# Substitutions in a nanobody against a fish CARD protein

A phenylalanine near the start of the target's chain is the only aromatic residue in a site otherwise rich in glutamate, aspartate and lysine. The target is a CARD domain-containing protein from Percomorphaceae, and the binder is a nanobody. Every structure and binding effect here is a computed estimate, not a measurement.

Target: MFDMKGEGDLKKARSGFVGGISEPVVKSLLDKLLEKKVITDSERESVDTKQNREDKARLVIDTVRKKGEAASSDMIEVLCELDPSLCEHLGLE

Starting nanobody: EVQLVESGGGLVQAGESLRLSCAASGSLSSGYRMGWYRQPPGKQREGVAAIRYTGSTVYAESVKGRFAISKANAKNTVYLQMNSLRPEDTAVYYCKVISGGRDYWGQGTQVTVSS

The two are predicted to dock like this:
Amino acid sequence: MFDMKGEGDLKKARSGFVGGISEPVVKSLLDKLLEKKVITDSERESVDTKQNREDKARLVIDTVRKKGEAASSDMIEVLCELDPSLCEHLGLE
Amino acid sequence: EVQLVESGGGLVQAGESLRLSCAASGSLSSGYRMGWYRQPPGKQREGVAAIRYTGSTVYAESVKGRFAISKANAKNTVYLQMNSLRPEDTAVYYCKVISGGRDYWGQGTQVTVSS
């Protein structure tokens, strides 16, 4: 079956994403998701209040997953553009 | 918000080609994504082809080597070139756009392939 990556794929990748993403890539990811209107200004601010990289990563992936398949698919595509090596490692490409 | 119009469907004989178009209009976010799905008679809708943000393409196994997806960004239009058509390709073909974390679907265009 033709299979576009989505919420379930992010769920499986969650701990690898949290452990593997750098803070600069988290910031770029947030910028892109805001630009593409996948997340709101309020959601971006909530992530920015977290003190460490891992908590920022947890909040962004959980926020996007809760929005459903299309938002999750958008995040996967943005991540694979920003950090192709991590994307491949997580099995998201 | 976002509206999609598919065109280019019709009745053809096995072995012939068709080219489908999907024109998107409305409030598209930067970097929207597009793909093609189809619904054969009496079956569930299935994915056919998509273009990733990276520009790479993905295809259903049943259409690899016969179908080609492409995009004309200046026209907000995606195409599906369908070669070597078979009766089992008969379906309503739908364009799908993902923009701003939301799905948008076209109304569909009928493709009928006679033997």

Numbering runs sequentially along each chain, without an antibody scheme. Each mutant alters the nanobody and is compared with the baseline, the best design so far.

## Gly101→Ile

Problem: Gly101 in CDR3 hydrogen-bonds through its backbone to target Ala71 and Asp74. Is isoleucine predicted to engage the target more strongly?

Solution: No, less strongly, and the mutant cannot be placed reliably. Such a close backbone approach probably leaves little room for a side chain.

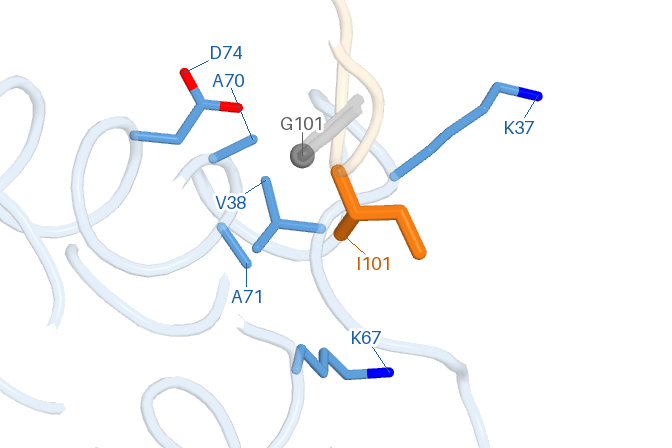
Gly101→Ile overlaid on the baseline pose near target Ala71 and Asp74, with the old residue gray, the new orange and the target blue. Only one of the repeated predictions is pictured each time, with dashes for its possible hydrogen bonds; only those that persist from model to model count as bonds in the text.

## Ser30→Ala/Tyr53→Leu/Val58→Leu/Asp103→Tyr

Problem: Ser30 (CDR1) makes a backbone hydrogen bond to target Lys36. In CDR2, Tyr53 lies against target Lys36 and Glu77, and Val58 against Phe2. Asp103 (CDR3) grazes target Ala70. Are these substitutions a predicted help, a hindrance or neither?

Solution: A help, and this becomes the baseline. Leu53 meets target Glu77, Val78 and Glu81, and Tyr103 covers Glu69 and Ala70, while the nanobody's Ala30 and Leu58 make only light contact. Removing an aspartate near an acidic surface may contribute, but the credit cannot yet be divided.

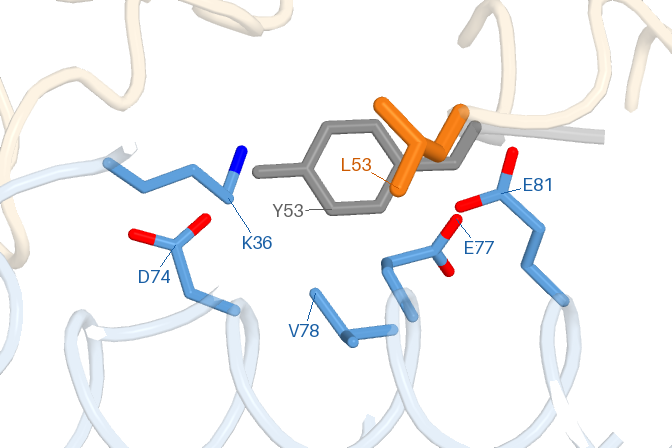
Tyr53→Leu beside target Glu77, Val78 and Glu81.

## Ser29→Asp/Arg52→His/Ile98→Phe/Gly100→Tyr

Problem: Ser29 hydrogen-bonds to the backbone of target Lys36, and Arg52 forms a salt bridge with target Glu77. Ile98 and Gly100 skim the surface around target Asp74. Does this set help or harm predicted binding?

Solution: It harms it greatly, leaving no dependable pose. Losing the salt bridge or crowding CDR3 could be responsible.

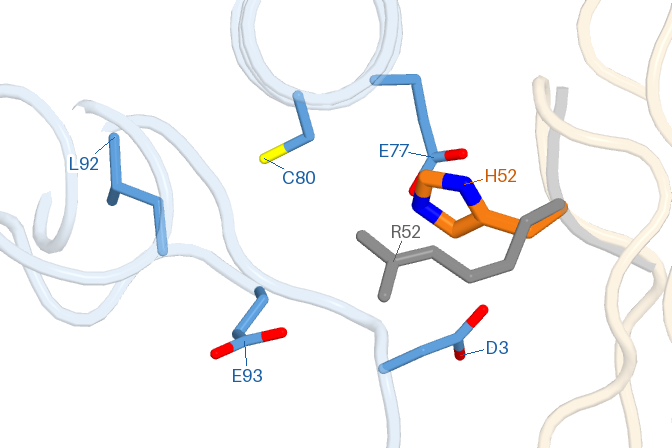
Arg52→His overlaid on the baseline pose near target Glu77 and Cys80.

## Leu53→Tyr

Problem: Leu53 rests against target Glu77, Val78 and Glu81. Does predicted binding drop when tyrosine returns?

Solution: Yes, it drops. Tyrosine keeps the backbone hydrogen bond to target Glu77 but loses Val78. Leucine therefore probably contributed to the earlier gain, though one lost contact may not be the reason.

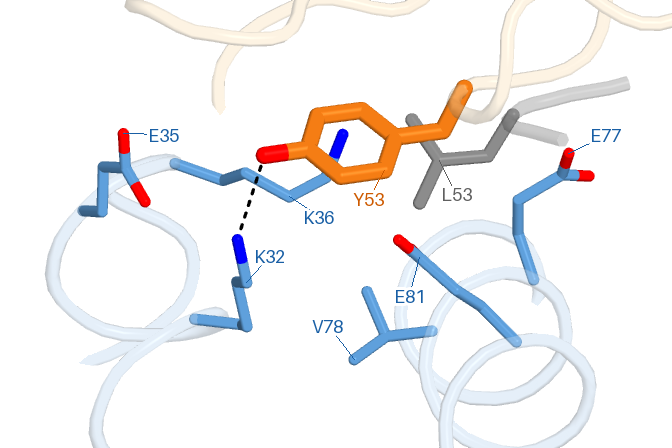
Leu53→Tyr beside target Glu77, Val78 and Glu81.

## Ala30→Trp/Gly100→Trp

Problem: Ala30 brushes target Glu35 and Lys36, and Gly100 brushes target Lys36, Lys37, Val38 and Asp74. Which way does predicted binding move with tryptophan at both?

Solution: Sharply downward, with no trustworthy pose. One or both rings may be too large for these close approaches.

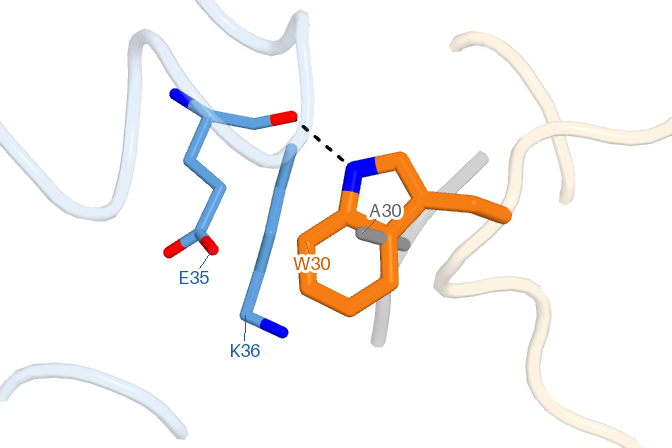
Ala30→Trp near target Glu35 and Lys36.

## Leu53→Gly/Gly100→Met

Problem: Leu53 leans on the target helix from Glu77 to Glu81, while Gly100 lies lightly by target Lys37. Does this pair enhance predicted binding?

Solution: No, it reduces it. Gly53 keeps only the backbone bond to target Glu77, and Met100 meets target Lys37. Glycine may loosen CDR2, but either substitution could be the cause.

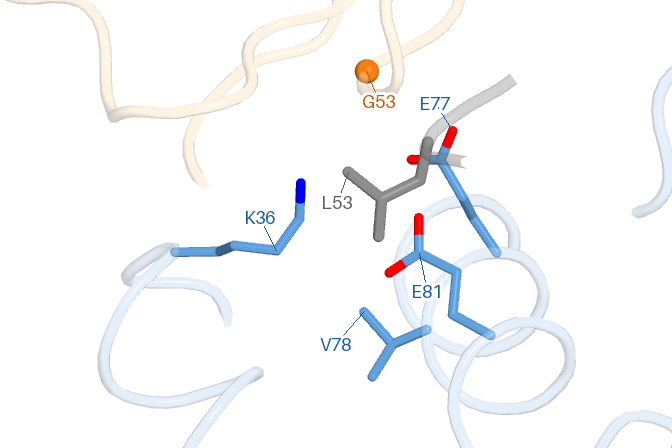
Leu53→Gly near target Glu77, Val78 and Glu81.

## Ser29→Arg/Arg52→Pro/Thr54→Ala/Tyr59→Phe

Problem: Ser29 bonds to target Lys36, Arg52 pairs with target Glu77, Thr54 contacts target Glu81 and Tyr59 grazes target Phe2. Is this mutant expected to engage more strongly?

Solution: No, far less strongly, and its placement is uncertain. Proline removes a positive charge and may distort CDR2, although it is not tested alone.

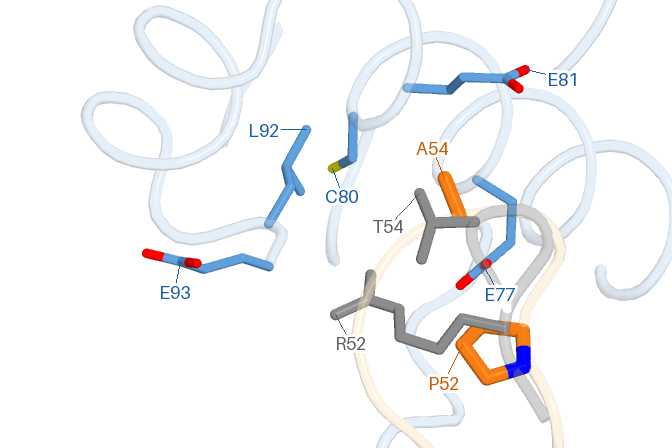
Arg52→Pro/Thr54→Ala overlaid on the baseline pose near target Glu77 and Glu81.

## Leu53→Trp/Lys96→Phe

Problem: Leu53 contacts target Glu77, Val78 and Glu81, while Lys96 in CDR3 has no lasting partner. What is the predicted verdict: help, hindrance or neither?

Solution: A help, and both substitutions carry forward. Trp53 hydrogen-bonds to target Glu81. Phe96 settles against target Met4, whose backbone gains a hydrogen bond from framework Tyr37. Aromatic rings suit methionine, which may explain part of the gain.

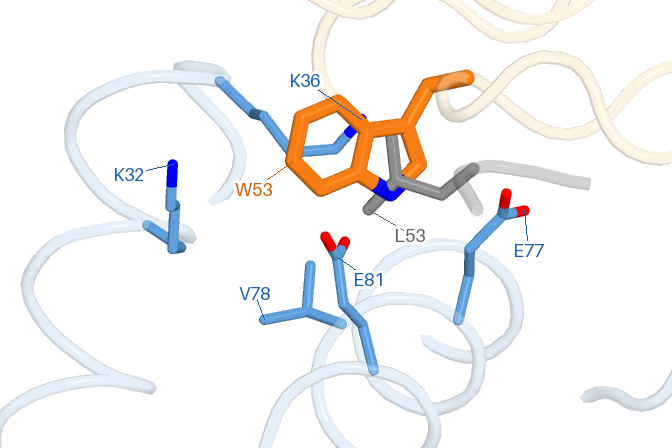
Leu53→Trp beside target Glu77 and Glu81.

## Arg52→Lys

Problem: In this baseline, Arg52 lies against target Glu77. Does lysine help or harm predicted binding?

Solution: Neither, really, so arginine stays. Lys52 keeps the contact and forms a salt bridge with that glutamate, suggesting that either long, positive side chain serves.

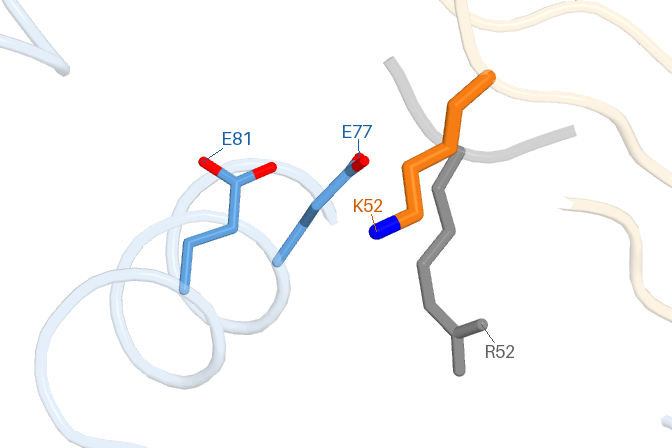
Arg52→Lys near target Glu77 and Glu81.

## Gly101→Trp/Tyr103→Ile

Problem: Gly101 makes backbone bonds to target Ala71 and Asp74, and Tyr103 covers target Glu69 and Ala70. Does predicted binding drop with these substitutions?

Solution: Yes, steeply, and no convincing pose emerges. Crowding at nanobody position 101 would fit the earlier isoleucine result, though losing the tyrosine may also matter.

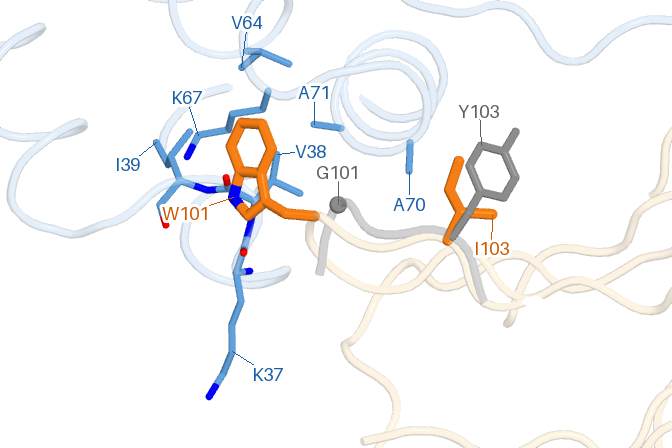
Gly101→Trp/Tyr103→Ile overlaid on the baseline pose near target Val38, Ala70 and Ala71.

## Arg33→Ser

Problem: Arg33 in CDR1 hydrogen-bonds to target Ser73 and forms salt bridges with Asp74 and Glu77, but sits near the target's positive Lys36. Where does predicted binding go with serine?

Solution: Nowhere much, and arginine is kept. Ser33 only grazes target Met4 and Glu77. Relief from charge repulsion and new contacts elsewhere, such as nanobody Ala50 with target Phe2, may offset the lost bridges.

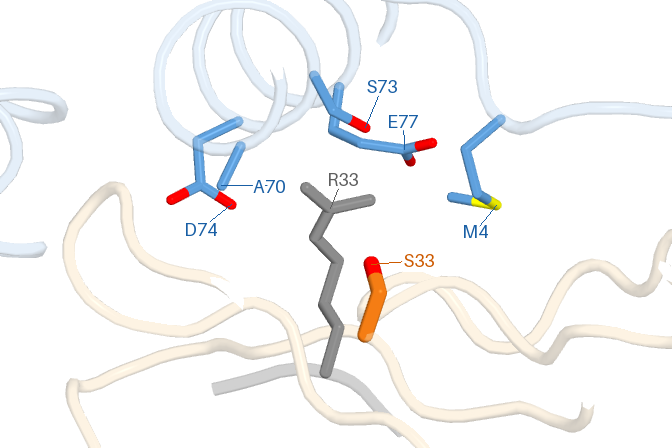
Arg33→Ser near target Ser73, Asp74 and Glu77.

## Arg33→Ser/Arg52→His/Trp53→Lys/Gly101→Asn

Problem: Arg33, Arg52 and Trp53 all contact target Glu77, and Gly101 bonds to target Ala71 and Asp74. Does this combination enhance predicted binding?

Solution: No, it reduces it severely, with no reliable placement. Ser33 is tolerated alone, so suspicion falls on replacing Gly101 or removing both arginines together, without clearing Lys53.

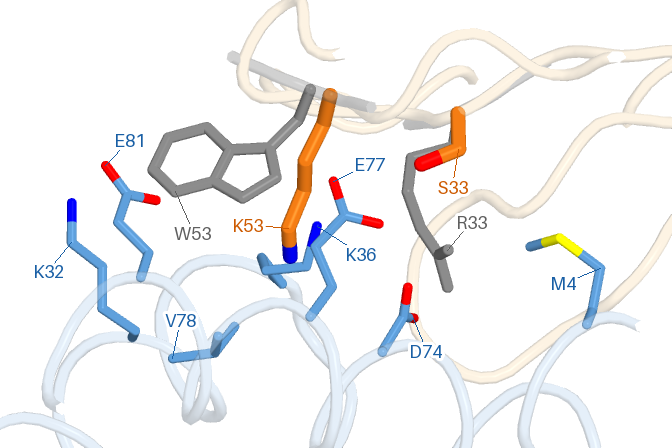
Trp53→Lys/Arg33→Ser overlaid on the baseline pose near target Asp74, Glu77 and Glu81.

## Gly31→Ser

Problem: Gly31 in CDR1 hydrogen-bonds through its backbone to target Lys36. Is serine predicted to engage more strongly?

Solution: No, less strongly. Ser31 touches and bonds to that lysine, while nanobody Trp53 shifts its packing from target Glu81 to Val78. These contacts do not explain the decline, but the loop may prefer a shape that glycine adopts easily.

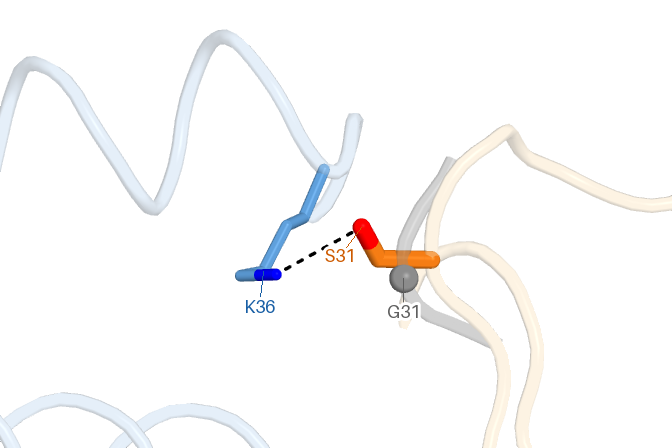
Gly31→Ser beside target Lys36.

## Trp53→Glu

Problem: Trp53 lies against target Glu77 and Glu81 and hydrogen-bonds to both. Is glutamate a predicted help, a hindrance or neither?

Solution: A help, giving a new baseline. Glu53 has no persistent target contact, while nanobody Ile98 moves from target Ala70 to Met4. The binder may sit better overall, but the contacts offer no clear explanation. Tryptophan's contacts appear dispensable.

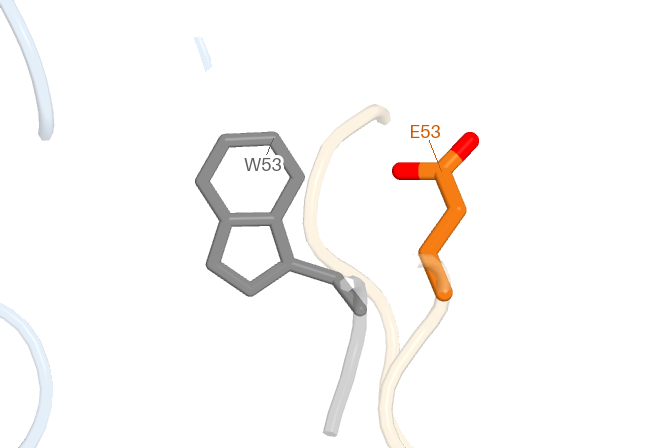
Trp53→Glu with the old binder overlaid on the new pose, where no target residue is close enough to draw.

## Ser29→Val/Arg52→Tyr/Tyr59→Trp/Gly101→Ser

Problem: Ser29 brushes target Lys36 and Lys37, and Tyr59 brushes target Phe2. Arg52 pairs with target Glu77, and Gly101 bonds to target Ala71 and Asp74. Do these substitutions help or harm predicted binding?

Solution: They harm it badly, and the pose is unresolved. Even serine may crowd nanobody position 101, but the lost charge at 52 is also a candidate.

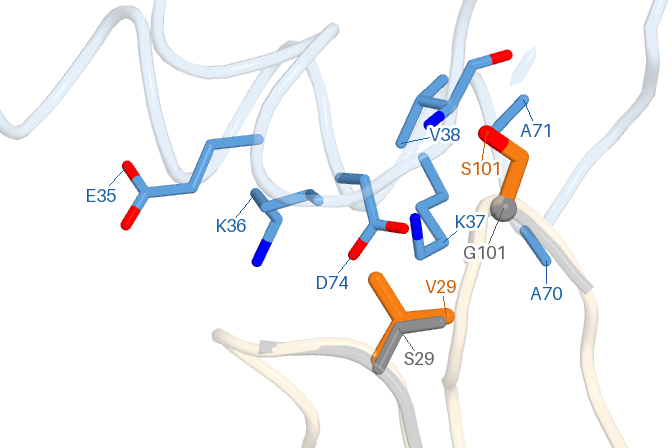
Gly101→Ser/Ser29→Val overlaid on the baseline pose near target Lys36, Ala71 and Asp74.

## Phe96→Ile

Problem: Phe96 rests against target Met4. Does predicted binding drop with isoleucine?

Solution: Yes, by a large margin. Ile96 makes no lasting target contact. Hydrophobicity alone seems insufficient, and the ring's reach and flat face probably matter.

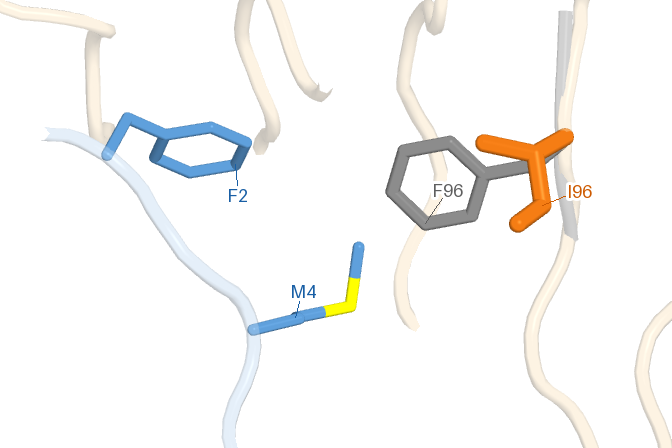
Phe96→Ile near target Phe2 and Met4.

## Ala30→Leu/Arg33→Tyr

Problem: Ala30 skims target Glu35 and Lys36, while Arg33 engages target Ser73, Asp74 and Glu77. Which way does predicted binding move?

Solution: Far downward, despite new contacts. Leu30 meets target Glu35, and Tyr33 meets target Met4 and Glu77. Because serine is tolerated at nanobody position 33, poorly placed bulk at either position seems a likelier cause than the lost salt bridge alone.

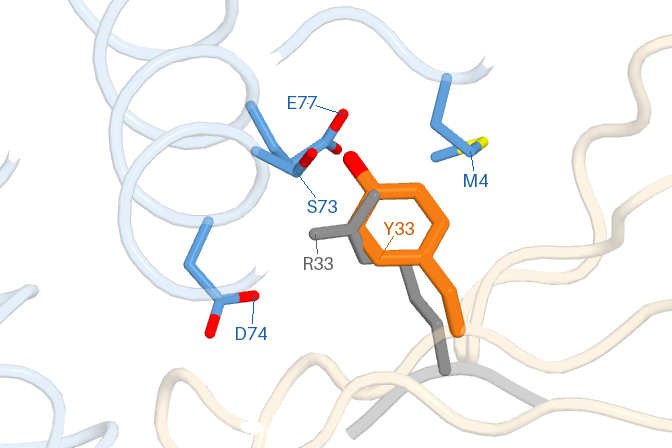
Arg33→Tyr near target Met4, Asp74 and Glu77.

## What the target wants

The best design carries Ser30→Ala/Tyr53→Glu/Val58→Leu/Lys96→Phe/Asp103→Tyr. It is predicted to bind far better than the starting nanobody, with a confidently modelled interface.

Final nanobody: EVQLVESGGGLVQAGESLRLSCAASGSLSAGYRMGWYRQPPGKQREGVAAIRETGSTLYAESVKGRFAISKANAKNTVYLQMNSLRPEDTAVYYCFVISGGRYYWGQGTQVTVSS

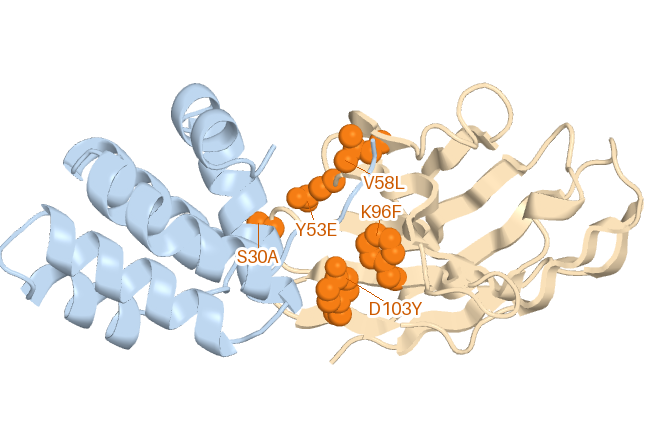
The final complex, with the target pale blue, the binder pale orange and side chains that differ from the start as orange spheres.

The predictions favor a largely hydrophobic cradle for the target's Phe2 and Met4, built from the nanobody's Tyr37, Ala50, Leu58, Phe96 and Ile98. The clearest preference is for phenylalanine over isoleucine at 96. Nanobody Tyr103 covers target Glu69 and Ala70, though its contribution is never isolated.

They also favor glycine at nanobody positions 31 and 101, where the backbone bonds to target Lys36 and to Ala71 and Asp74, respectively. Arginine or lysine at nanobody position 52 suits target Glu77. The nanobody's Arg33 pairs with target Asp74, yet serine does about as well, and position 53 needs no direct contact.

The substitutions to avoid are any replacement of those glycines and, on evidence from combined mutants only, bulk at nanobody positions 30 and 100 or loss of the positive charge at 52. Extra contacts alone are a poor guide to predicted binding against this target.